# Minibinder edits against PTS sugar transporter subunit IIA

The target is PTS sugar transporter subunit IIA from *Ignavigranum ruoffiae*.

Target sequence: MEKHKLIEEDLVFISNQTSVDAIFDEISQQLFQAEVVSEDFCQHLKEREANFPTGLDLTPLFGDVLGIAVPHTETQYVRVKKVIPIKLNQVVEIHNMIQPDETLKINFMFMILNDDPSGQADILARIMEGIGQSTKETIDNINQLQTNQDVYKFAKKILGE

Starting binder sequence: QRRRRRRVRVSVFLEDAQGERRPAGTRILDLDEDADEVAFFEELAASGRGALVVELKEVEEEQ

Folding the sequences together gives this model.
């Protein structure tokens, strides 16, 4: 039986940056200092996002809500299996996973850290299952999360932890 | 077009709490030129769970 939690209370963030690249710089530095990613993680995270964007438009589920993103990179740059919740205090634009030439506005990221080559899609599926089981009110209330504890509780609710 | 192109239609849905699939987007990808992106969507489709539902279907040649 696995006792490993995907959401770690000490690996939850709130960002005031105004672009995806700046958010990645800020959060990747924190993750490197926590020794959960390699020094070149940020470079590869940015490269992967540019090639395979991770923005997800939630309007098909809930109508008028902001989207989310699920940025991630290859397992060789990651030392743990965790989901890193990041509340964005500034709405930013990111490219759409499904239609990469289009952008969407987001206020939250679930950054995926995965050191297991066989499991990447499973973690994304768990996040999306949690999103799909949520209500519009829960998604709209992302904008009201103010503290790391608020973000932590929200993320645990989404992942069913 | 001077040679036959093999293409796939990628249809993506988001599944809600009642199990209803909401259309989230459709792509037409070239199996050769977009091979890495096709592999990405194939991996998503193979997961077999979660609210992100991906279907791939080869497209007959279009004018």
């Amino acid at each position: 039986m696995e006792k490993h939690k995907l959401i770690e209370e000490d690996l939850v963030f709130i960002s005031n940056q105004t672009s995806v690249d700046a958010i990645f710089d800020e959060i990747s530095q924190q993750l490197f200092q926590a020794e959960v990613v390699s020094e070149d993680f940020c470079q590869h995270l940015k490269e992967r996002e540019a090639n395979f964007p991770t923005g997800l438009d939630l309007t098909p589920l809930f109508g008028d809500v902001l989207g989310i993103a699920v940025p991630h990179t290859e397992t060789q740059y990651v030392r743990v299996k965790k989901v890193i919740p990041i509340k964005l205090n500034q709405v930013v634009e990111i490219h759409n996973m499904i239609q990469p030439d289009e952008t969407l506005k987001i206020n939250f990221m679930f950054m995926i850290l995965n050191d297991d080559p066989s499991g990447q899609a499973d973690i994304l599926a768990r996040i999306m299952e949690g999103i799909g089981q949520s209500t519009k009110e829960t998604i709209d209330n992302i904008n009201q999360l103010q503290t790391n504890q608020d973000v932590y509780k929200f993320a645990k609710k989404i992942l069913g932890e | 077009q001077r040679r036959r192109r093999r293409r796939v239609r990628v249809s993506v849905f988001l599944e809600d709490a009642q199990g209803e699939r909401r259309p989230a987007g459709t792509r037409i990808l070239d199996l050769d030129e977009d091979a890495d992106e096709v592999a990405f969507f194939e991996e998503l489709a193979a997961s077999g769970r979660g609210a992100l539902v991906v279907e791939l279907k080869e497209v007959e040649e279009e004018q």

All structures and binding outcomes here are computational predictions, not measurements.

## The first strand, the helix and the loop that follows

Trial 1 applies p.Leu14Ile + p.Asp16Leu + p.Ser47Ala to the starting binder and is predicted to impair binding. On the first strand, Ile14 keeps leucine's contacts with target Pro60 and Leu61, and Leu16 settles against target Leu61. In the helix, Ala47 loosens serine's contact with target Ala121. Binder Ala17 and Arg27 also lose hydrogen bonds to the backbone of target Gly132 and Ile98, which may outweigh a new one from binder Arg22 to target Pro60.

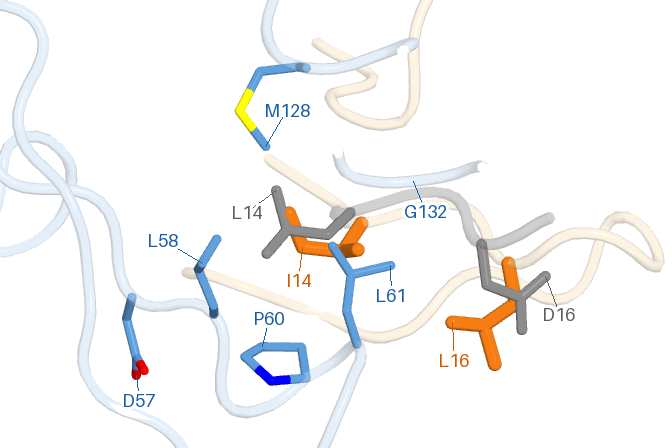
Edits p.Leu14Ile + p.Asp16Leu near target Pro60, Leu61 and Gly132, with old side chains gray, new ones orange and target residues blue. The close-ups each come from a single predicted structure, whose polar contacts are dashed; the text follows the consensus of the predictions, so the two can differ.

Trial 2, p.Leu44Pro, is much less likely to bind, by the model. Binder Leu44 only grazes target Met97 and Leu124, yet the variant cannot be placed reliably on the target. Proline lacks the amide hydrogen needed for helical hydrogen bonding, so it probably distorts the binder's helix.

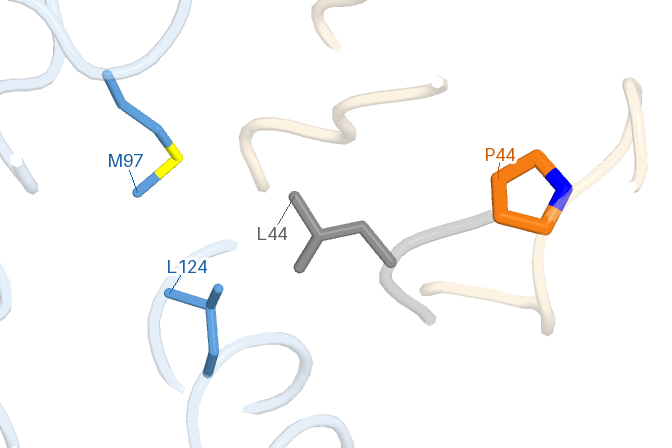
Edit p.Leu44Pro, laid onto the earlier pose, with target Met97 and Leu124.

In trial 3, p.Ala51Gly is predicted to improve binding and is carried forward. Binder Ala51, in the loop after the helix, rests against target Met128, whereas glycine merely brushes Met128 and Glu129. Binder Phe40 shifts from target Met97 toward Ala121 and Leu124, and binder Arg27 moves its hydrogen bond from the backbone of target Ile98 to that of Met97. Removing the methyl group may let the binder seat itself more comfortably.

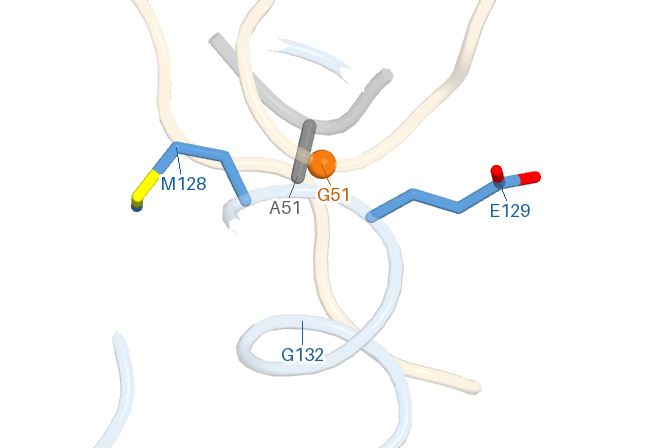
Edit p.Ala51Gly with target Met128, Glu129 and Gly132.

Trial 4 combines p.Asp16Val + p.Arg22Thr + p.Gly51Lys and is predicted to impair binding severely relative to the best design so far. No dependable complex emerges. Lysine puts a long, charged side chain where removing a methyl group has just helped, and threonine may be too short to reach target Pro60 as arginine does. These effects cannot be separated from that of binder Val16.

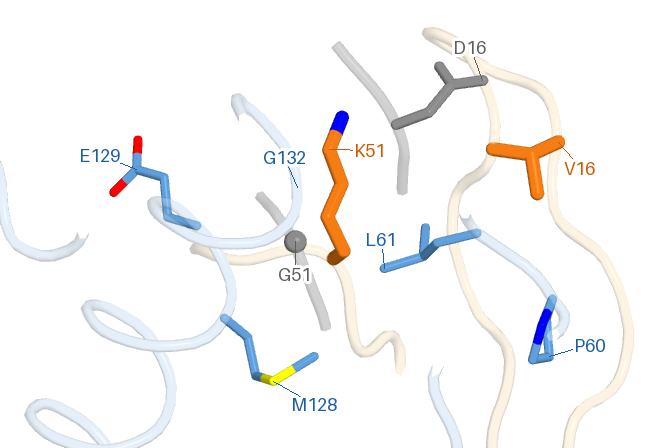
Edits p.Gly51Lys + p.Asp16Val with target Pro60, Leu61, Met128, Glu129 and Gly132.

## The strands and helix around target Pro60, Ile98 and Leu124

With p.Leu14His + p.Glu15Tyr + p.Arg27Met + p.Phe40Met, trial 5 is far less likely to bind, by the model. Its position on the target is uncertain. Histidine brings polarity to the nonpolar patch of target Leu58, Pro60 and Leu61, and binder Met27 cannot donate arginine's hydrogen bond to target Met97. Either could contribute, as could replacing the ring that meets target Ala121 and Leu124.

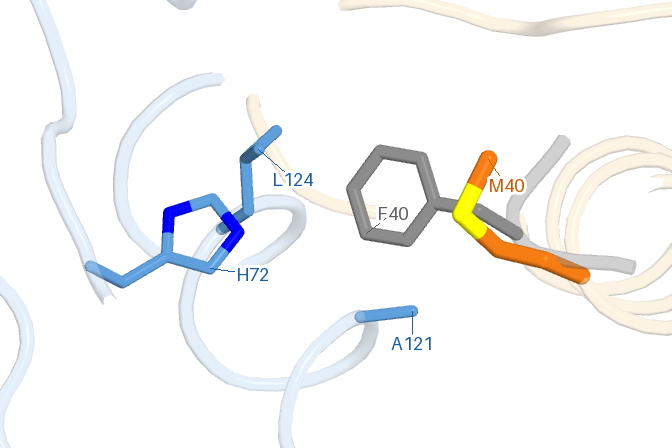
Edit p.Phe40Met, laid onto the earlier pose, with target His72, Ala121 and Leu124.

Trial 6 alters the second strand with p.Arg22Leu + p.Ala24Gly + p.Arg27Lys and is predicted to impair binding. Binder Leu22 touches target Leu61 as well as Pro60, Lys27 preserves arginine's contacts, and binder Glu37 gains a salt bridge to target Arg48. Binder Gly24 gives up only faint contacts, so the interface does not explain the result well. Glycine's flexibility might destabilize the strand.

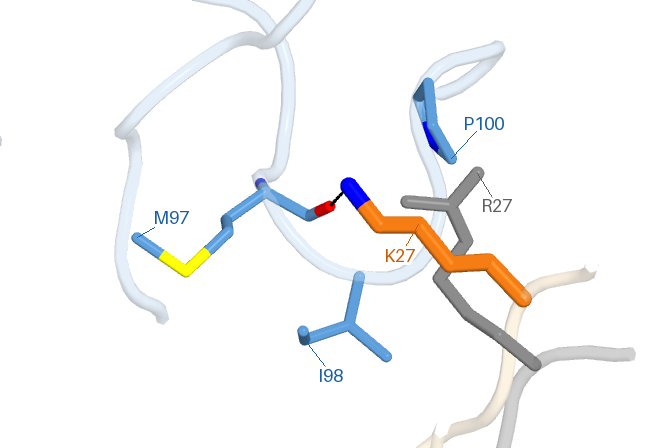
Edit p.Arg27Lys with target Met97, Ile98 and Pro100.

A large impairment of binding is predicted for trial 7, p.Pro23Glu + p.Ala24Ser + p.Leu44Phe + p.Gly50Gln. Binder Phe44 meets target Ala121 and Leu124 just as leucine does in the best design so far. The other edits shed only marginal contacts with target Pro60 and Met128. Such small changes do not account for the drop, though the aromatic ring may be too bulky.

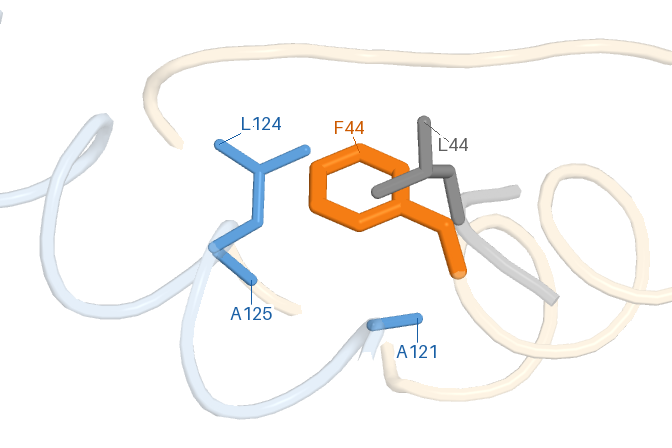
Edit p.Leu44Phe with target Ala121, Leu124 and Ala125.

Trial 8 tests p.Asp16Leu alone, and the variant is less likely to bind, by the model. Aspartate lies loosely near target Leu61, Gly132 and Gln133, while leucine presses against Leu61. Binder Leu14 meanwhile loses target Leu58, despite gains at binder Arg22 and Leu52. This rim position may suit a polar side chain better, and an added hydrophobic contact is no guarantee of progress.

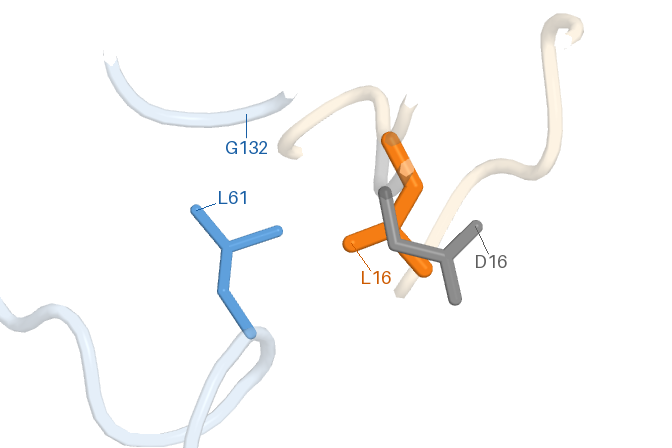
Edit p.Asp16Leu with target Leu61 and Gly132.

Trial 9, p.Leu14Glu + p.Thr26Tyr + p.Glu37Ser, is predicted to impair binding sharply and yields no trustworthy arrangement of the chains. Glutamate would put a negative charge against target Leu58, Pro60 and Leu61, close to Asp57. That is a plausible cause, but the trial also enlarges binder position 26 beside target Ile98 and shortens the side chain that meets target Phe52.

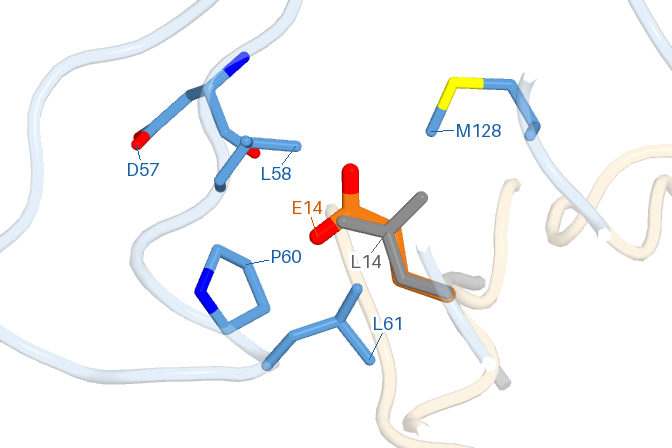
Edit p.Leu14Glu, laid onto the earlier pose, with target Asp57, Leu58, Pro60, Leu61 and Met128.

## The helix and loop along target Ala121 to Glu129

Trial 10 introduces p.Glu15Gln + p.Thr26Ser + p.Phe40Leu + p.Gly50Pro and is more likely to bind, by the model. Binder Gln15 and Ser26 remain peripheral, and Leu40 keeps target Ala121 while releasing Leu124. Binder Pro50 turns a glancing contact with target Glu129 into a firm one, and binder Phe41 gains target Ile98. Proline may stiffen the loop usefully, although no edit can be credited alone. All are carried forward.

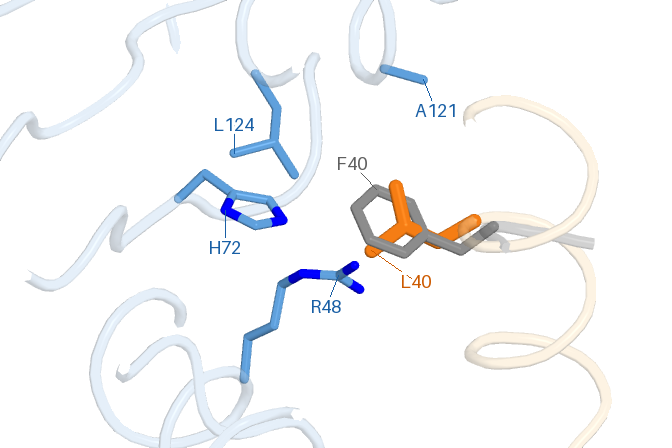
Edit p.Phe40Leu with target Arg48, His72, Ala121 and Leu124.

In trial 11, p.Arg49Lys is predicted to impair binding. Binder Arg49 forms salt bridges with target Asp122 and Glu129 and lies against Ala125 and Arg126, despite the latter's like charge. Lysine keeps only the Ala125 contact. Positive charge alone seems insufficient, probably because bridging these acids takes the reach and breadth of arginine's guanidinium group.

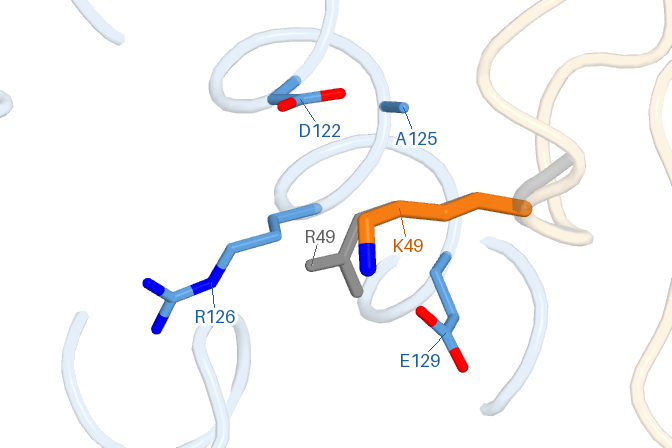
Edit p.Arg49Lys with target Asp122, Ala125, Arg126 and Glu129.

Trial 12, p.Ser26Ala + p.Leu40Ile + p.Ser47Glu + p.Leu52Ile, is predicted to leave binding essentially unchanged and is not kept. Binder Ala26 gains a hydrogen bond from its backbone to target Gln99, Ile40 swaps target Ala121 for Phe52, and Ile52 adds target Leu124 and Ala125 to its Met128 contact. Binder Glu47 bonds to the backbone of target Asp122 but approaches its negative charge. That repulsion and the lost bond between binder Arg27 and target Met97 may cancel the gains.

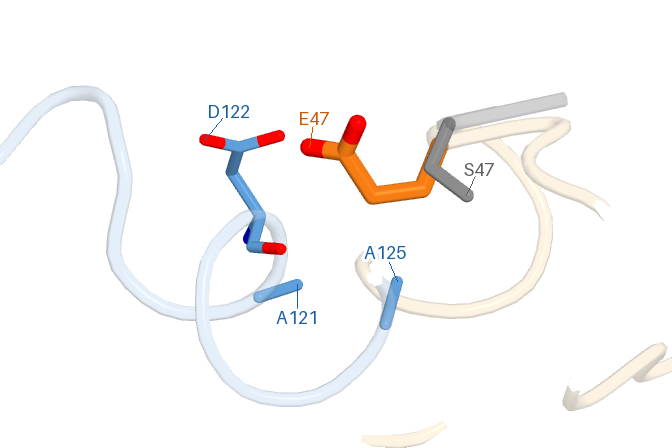
Edit p.Ser47Glu with target Ala121, Asp122 and Ala125.

## The second strand and helix around target Met97 and Ala121

Carrying p.Arg22Lys + p.Arg27Glu + p.Asp36Ser + p.Leu40Met, trial 13 is less likely to bind, by the model. Binder Lys22 and Ser36 retain the contacts with target Pro60 and Phe52, respectively. Binder Glu27 cannot donate a hydrogen bond to the target Met97 backbone and only skims Ile98 and Pro100. Binder Met40 leaves target Ala121, and binder Phe41 loses target Met97 and Ile98, so much of this patch appears to loosen.

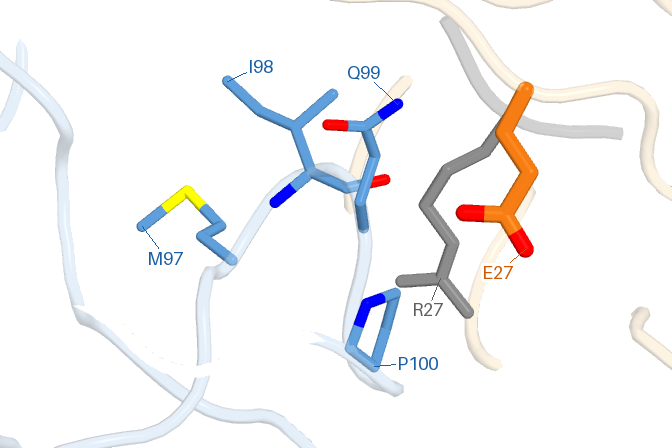
Edit p.Arg27Glu with target Met97, Ile98, Gln99 and Pro100.

For trial 14, p.Ala17His + p.Arg27Val + p.Leu52Val, the model predicts greatly impaired binding. Binder His17 keeps the backbone hydrogen bond with target Gly132, and Val52 still meets target Met128. The clearest change is at binder Val27, which touches target Pro100 but loses Ile98 and the bond to Met97. A long hydrogen bond donor seems valuable here, though the other edits may share the cost.

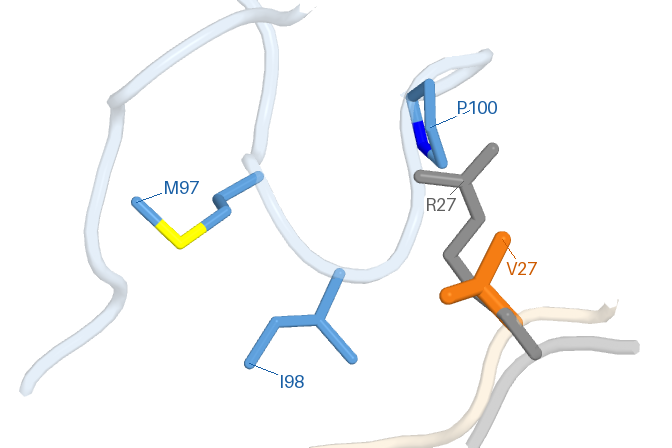
Edit p.Arg27Val with target Met97, Ile98 and Pro100.

Trial 15 makes the edits p.Gln15Arg + p.Glu43Ala + p.Leu44Ala and is predicted to impair binding. Binder positions 15 and 43 stay at the margins. Ala44 is too short to maintain leucine's fit against target Ala121 and Leu124, and probably leaves a gap. Binder Leu14 also shifts from target Leu58 and Pro60 toward Met128, suggesting a wider rearrangement.

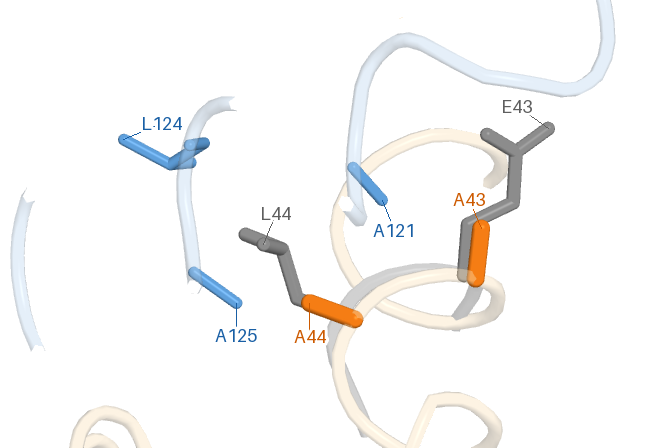
Edits p.Leu44Ala + p.Glu43Ala with target Ala121, Leu124 and Ala125.

Trial 16, p.Asp16Asn + p.Arg27Lys + p.Glu43Asp, is predicted to improve binding, and its edits are carried forward. Each new side chain keeps its predecessor's contacts, including the bond from binder Lys27 to target Met97. The gains lie elsewhere: binder Arg22 bonds to the target Pro60 backbone, binder Asp34 meets target Phe52, and binder Glu37 forms a salt bridge with target Arg48. Lys27 and the Asp34 and Glu37 contacts also appear in the less favorable trial 6, so they do not by themselves ensure a gain.

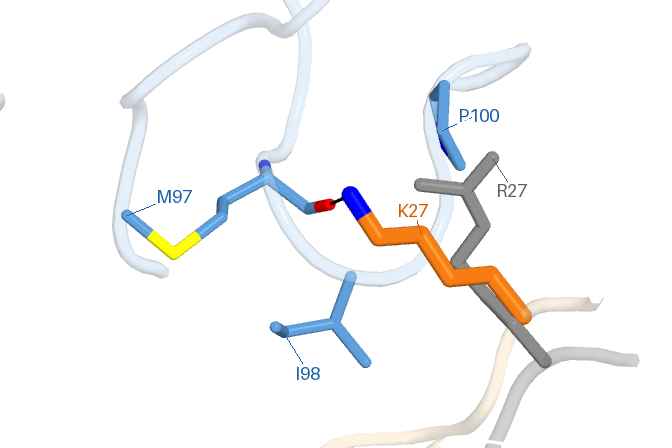
Edit p.Arg27Lys with target Met97, Ile98 and Pro100.

## The surface around target Met128 and Glu129

With p.Leu14Tyr + p.Arg22Lys + p.Leu40Ala + p.Leu52Phe, trial 17 is less likely to bind than the best design so far, by the model. Binder Tyr14 bonds to the backbone of target Asp57 and reaches Met128, while binder Phe52 spreads over target Leu56, Leu124, Ala125 and Met128. However, binder Lys22 loses the hydrogen bond to target Pro60, Ala40 lets go of target Gln120 and Ala121, and the salt bridge to target Arg48 disappears. The larger rings apparently do not compensate.

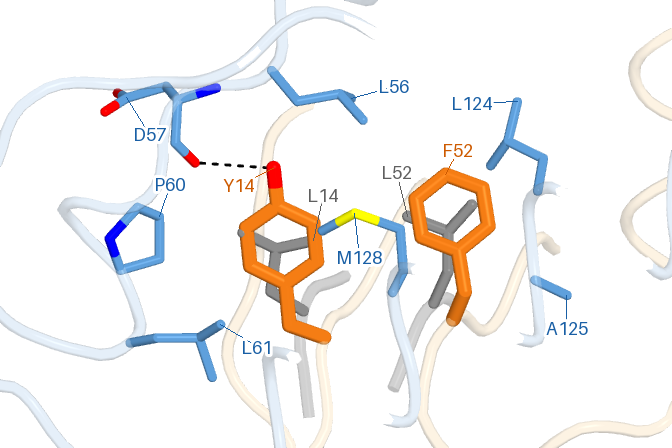
Edits p.Leu14Tyr + p.Leu52Phe with target Leu56, Asp57, Pro60, Leu61, Leu124, Ala125 and Met128.

Trial 18 combines p.Lys27His + p.Asp34Glu + p.Phe41Val + p.Arg49Met and is far less likely to bind, by the model. No credible complex is found. Methionine cannot form salt bridges with target Asp122 and Glu129, while the shorter histidine and valine may fail to reach target Met97 and Ile98. Weakening both patches at once could explain the size of the drop.

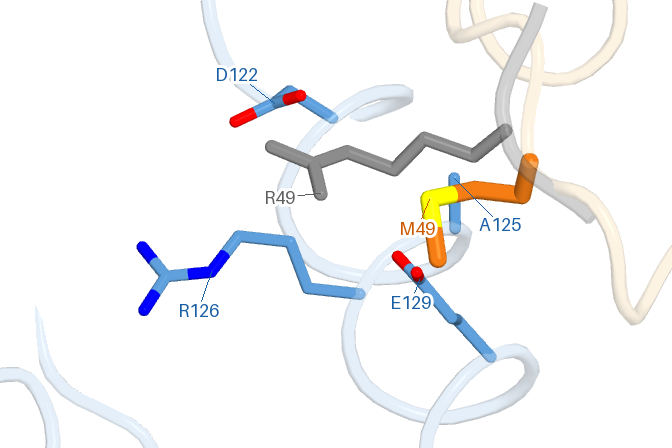
Edit p.Arg49Met, laid onto the earlier pose, with target Asp122, Ala125, Arg126 and Glu129.

In trial 19, p.Arg49Ser is predicted to impair binding. Like lysine, serine keeps the contact with target Ala125 but loses the salt bridges to Asp122 and Glu129. Escaping the like charge of target Arg126 does not appear to repay that loss.

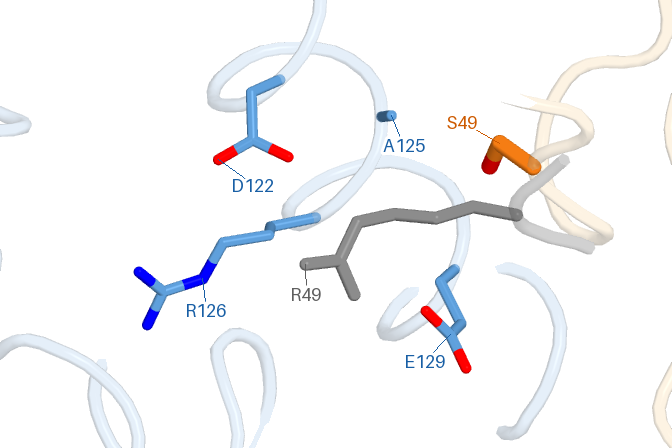
Edit p.Arg49Ser with target Asp122, Ala125, Arg126 and Glu129.

## The whole interface

The best design overall comes from trial 16 and carries p.Glu15Gln + p.Asp16Asn + p.Thr26Ser + p.Arg27Lys + p.Phe40Leu + p.Glu43Asp + p.Gly50Pro + p.Ala51Gly. Its interface is modelled with confidence, and it is predicted to bind far better than the starting design.

Final binder sequence: QRRRRRRVRVSVFLQNAQGERRPAGSKILDLDEDADEVALFEDLAASGRPGLVVELKEVEEEQ

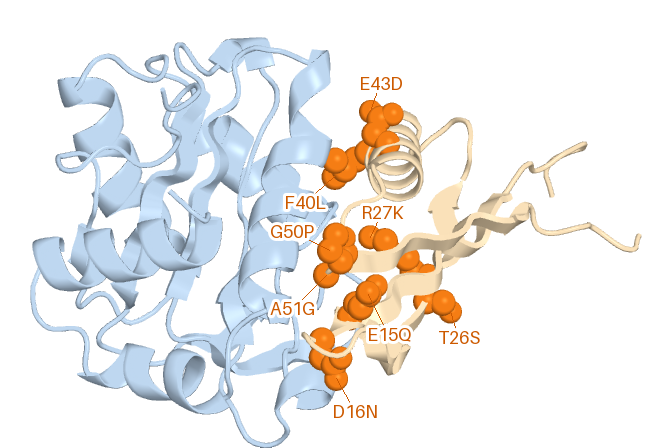
The final complex, with the target pale blue, the binder pale orange and side chains that differ from the start as orange spheres.

Single edits give the clearest guidance. The predictions favor arginine over lysine or serine at binder position 49, bridging target Asp122 and Glu129, and glycine over alanine at 51, beside target Met128. They disfavor proline in the helix at 44 and leucine at the rim position 16.

With less certainty, the predictions favor a long hydrogen bond donor, lysine or arginine, at binder position 27 for the target Met97 backbone. They favor leucine at binder position 14 against target Leu58, Pro60 and Leu61, at 40 and 44 along target Gln120 to Ala125, and at 52 against target Met128. The favored design also keeps binder Val12 and Phe41 on target Ile98, Pro50 on target Glu129, and Glu37 paired with target Arg48, while binder Ala17 and Arg22 bond to the backbone of target Gly132 and Pro60.

Combined edits suggest avoiding polar or charged side chains at binder position 14, short or acidic ones at 27, alanine at 40 or 44, and bulk at 51. Across these trials, the predictions favor modest changes that preserve the existing hydrogen bonds and salt bridges over larger side chains that simply touch more of the target.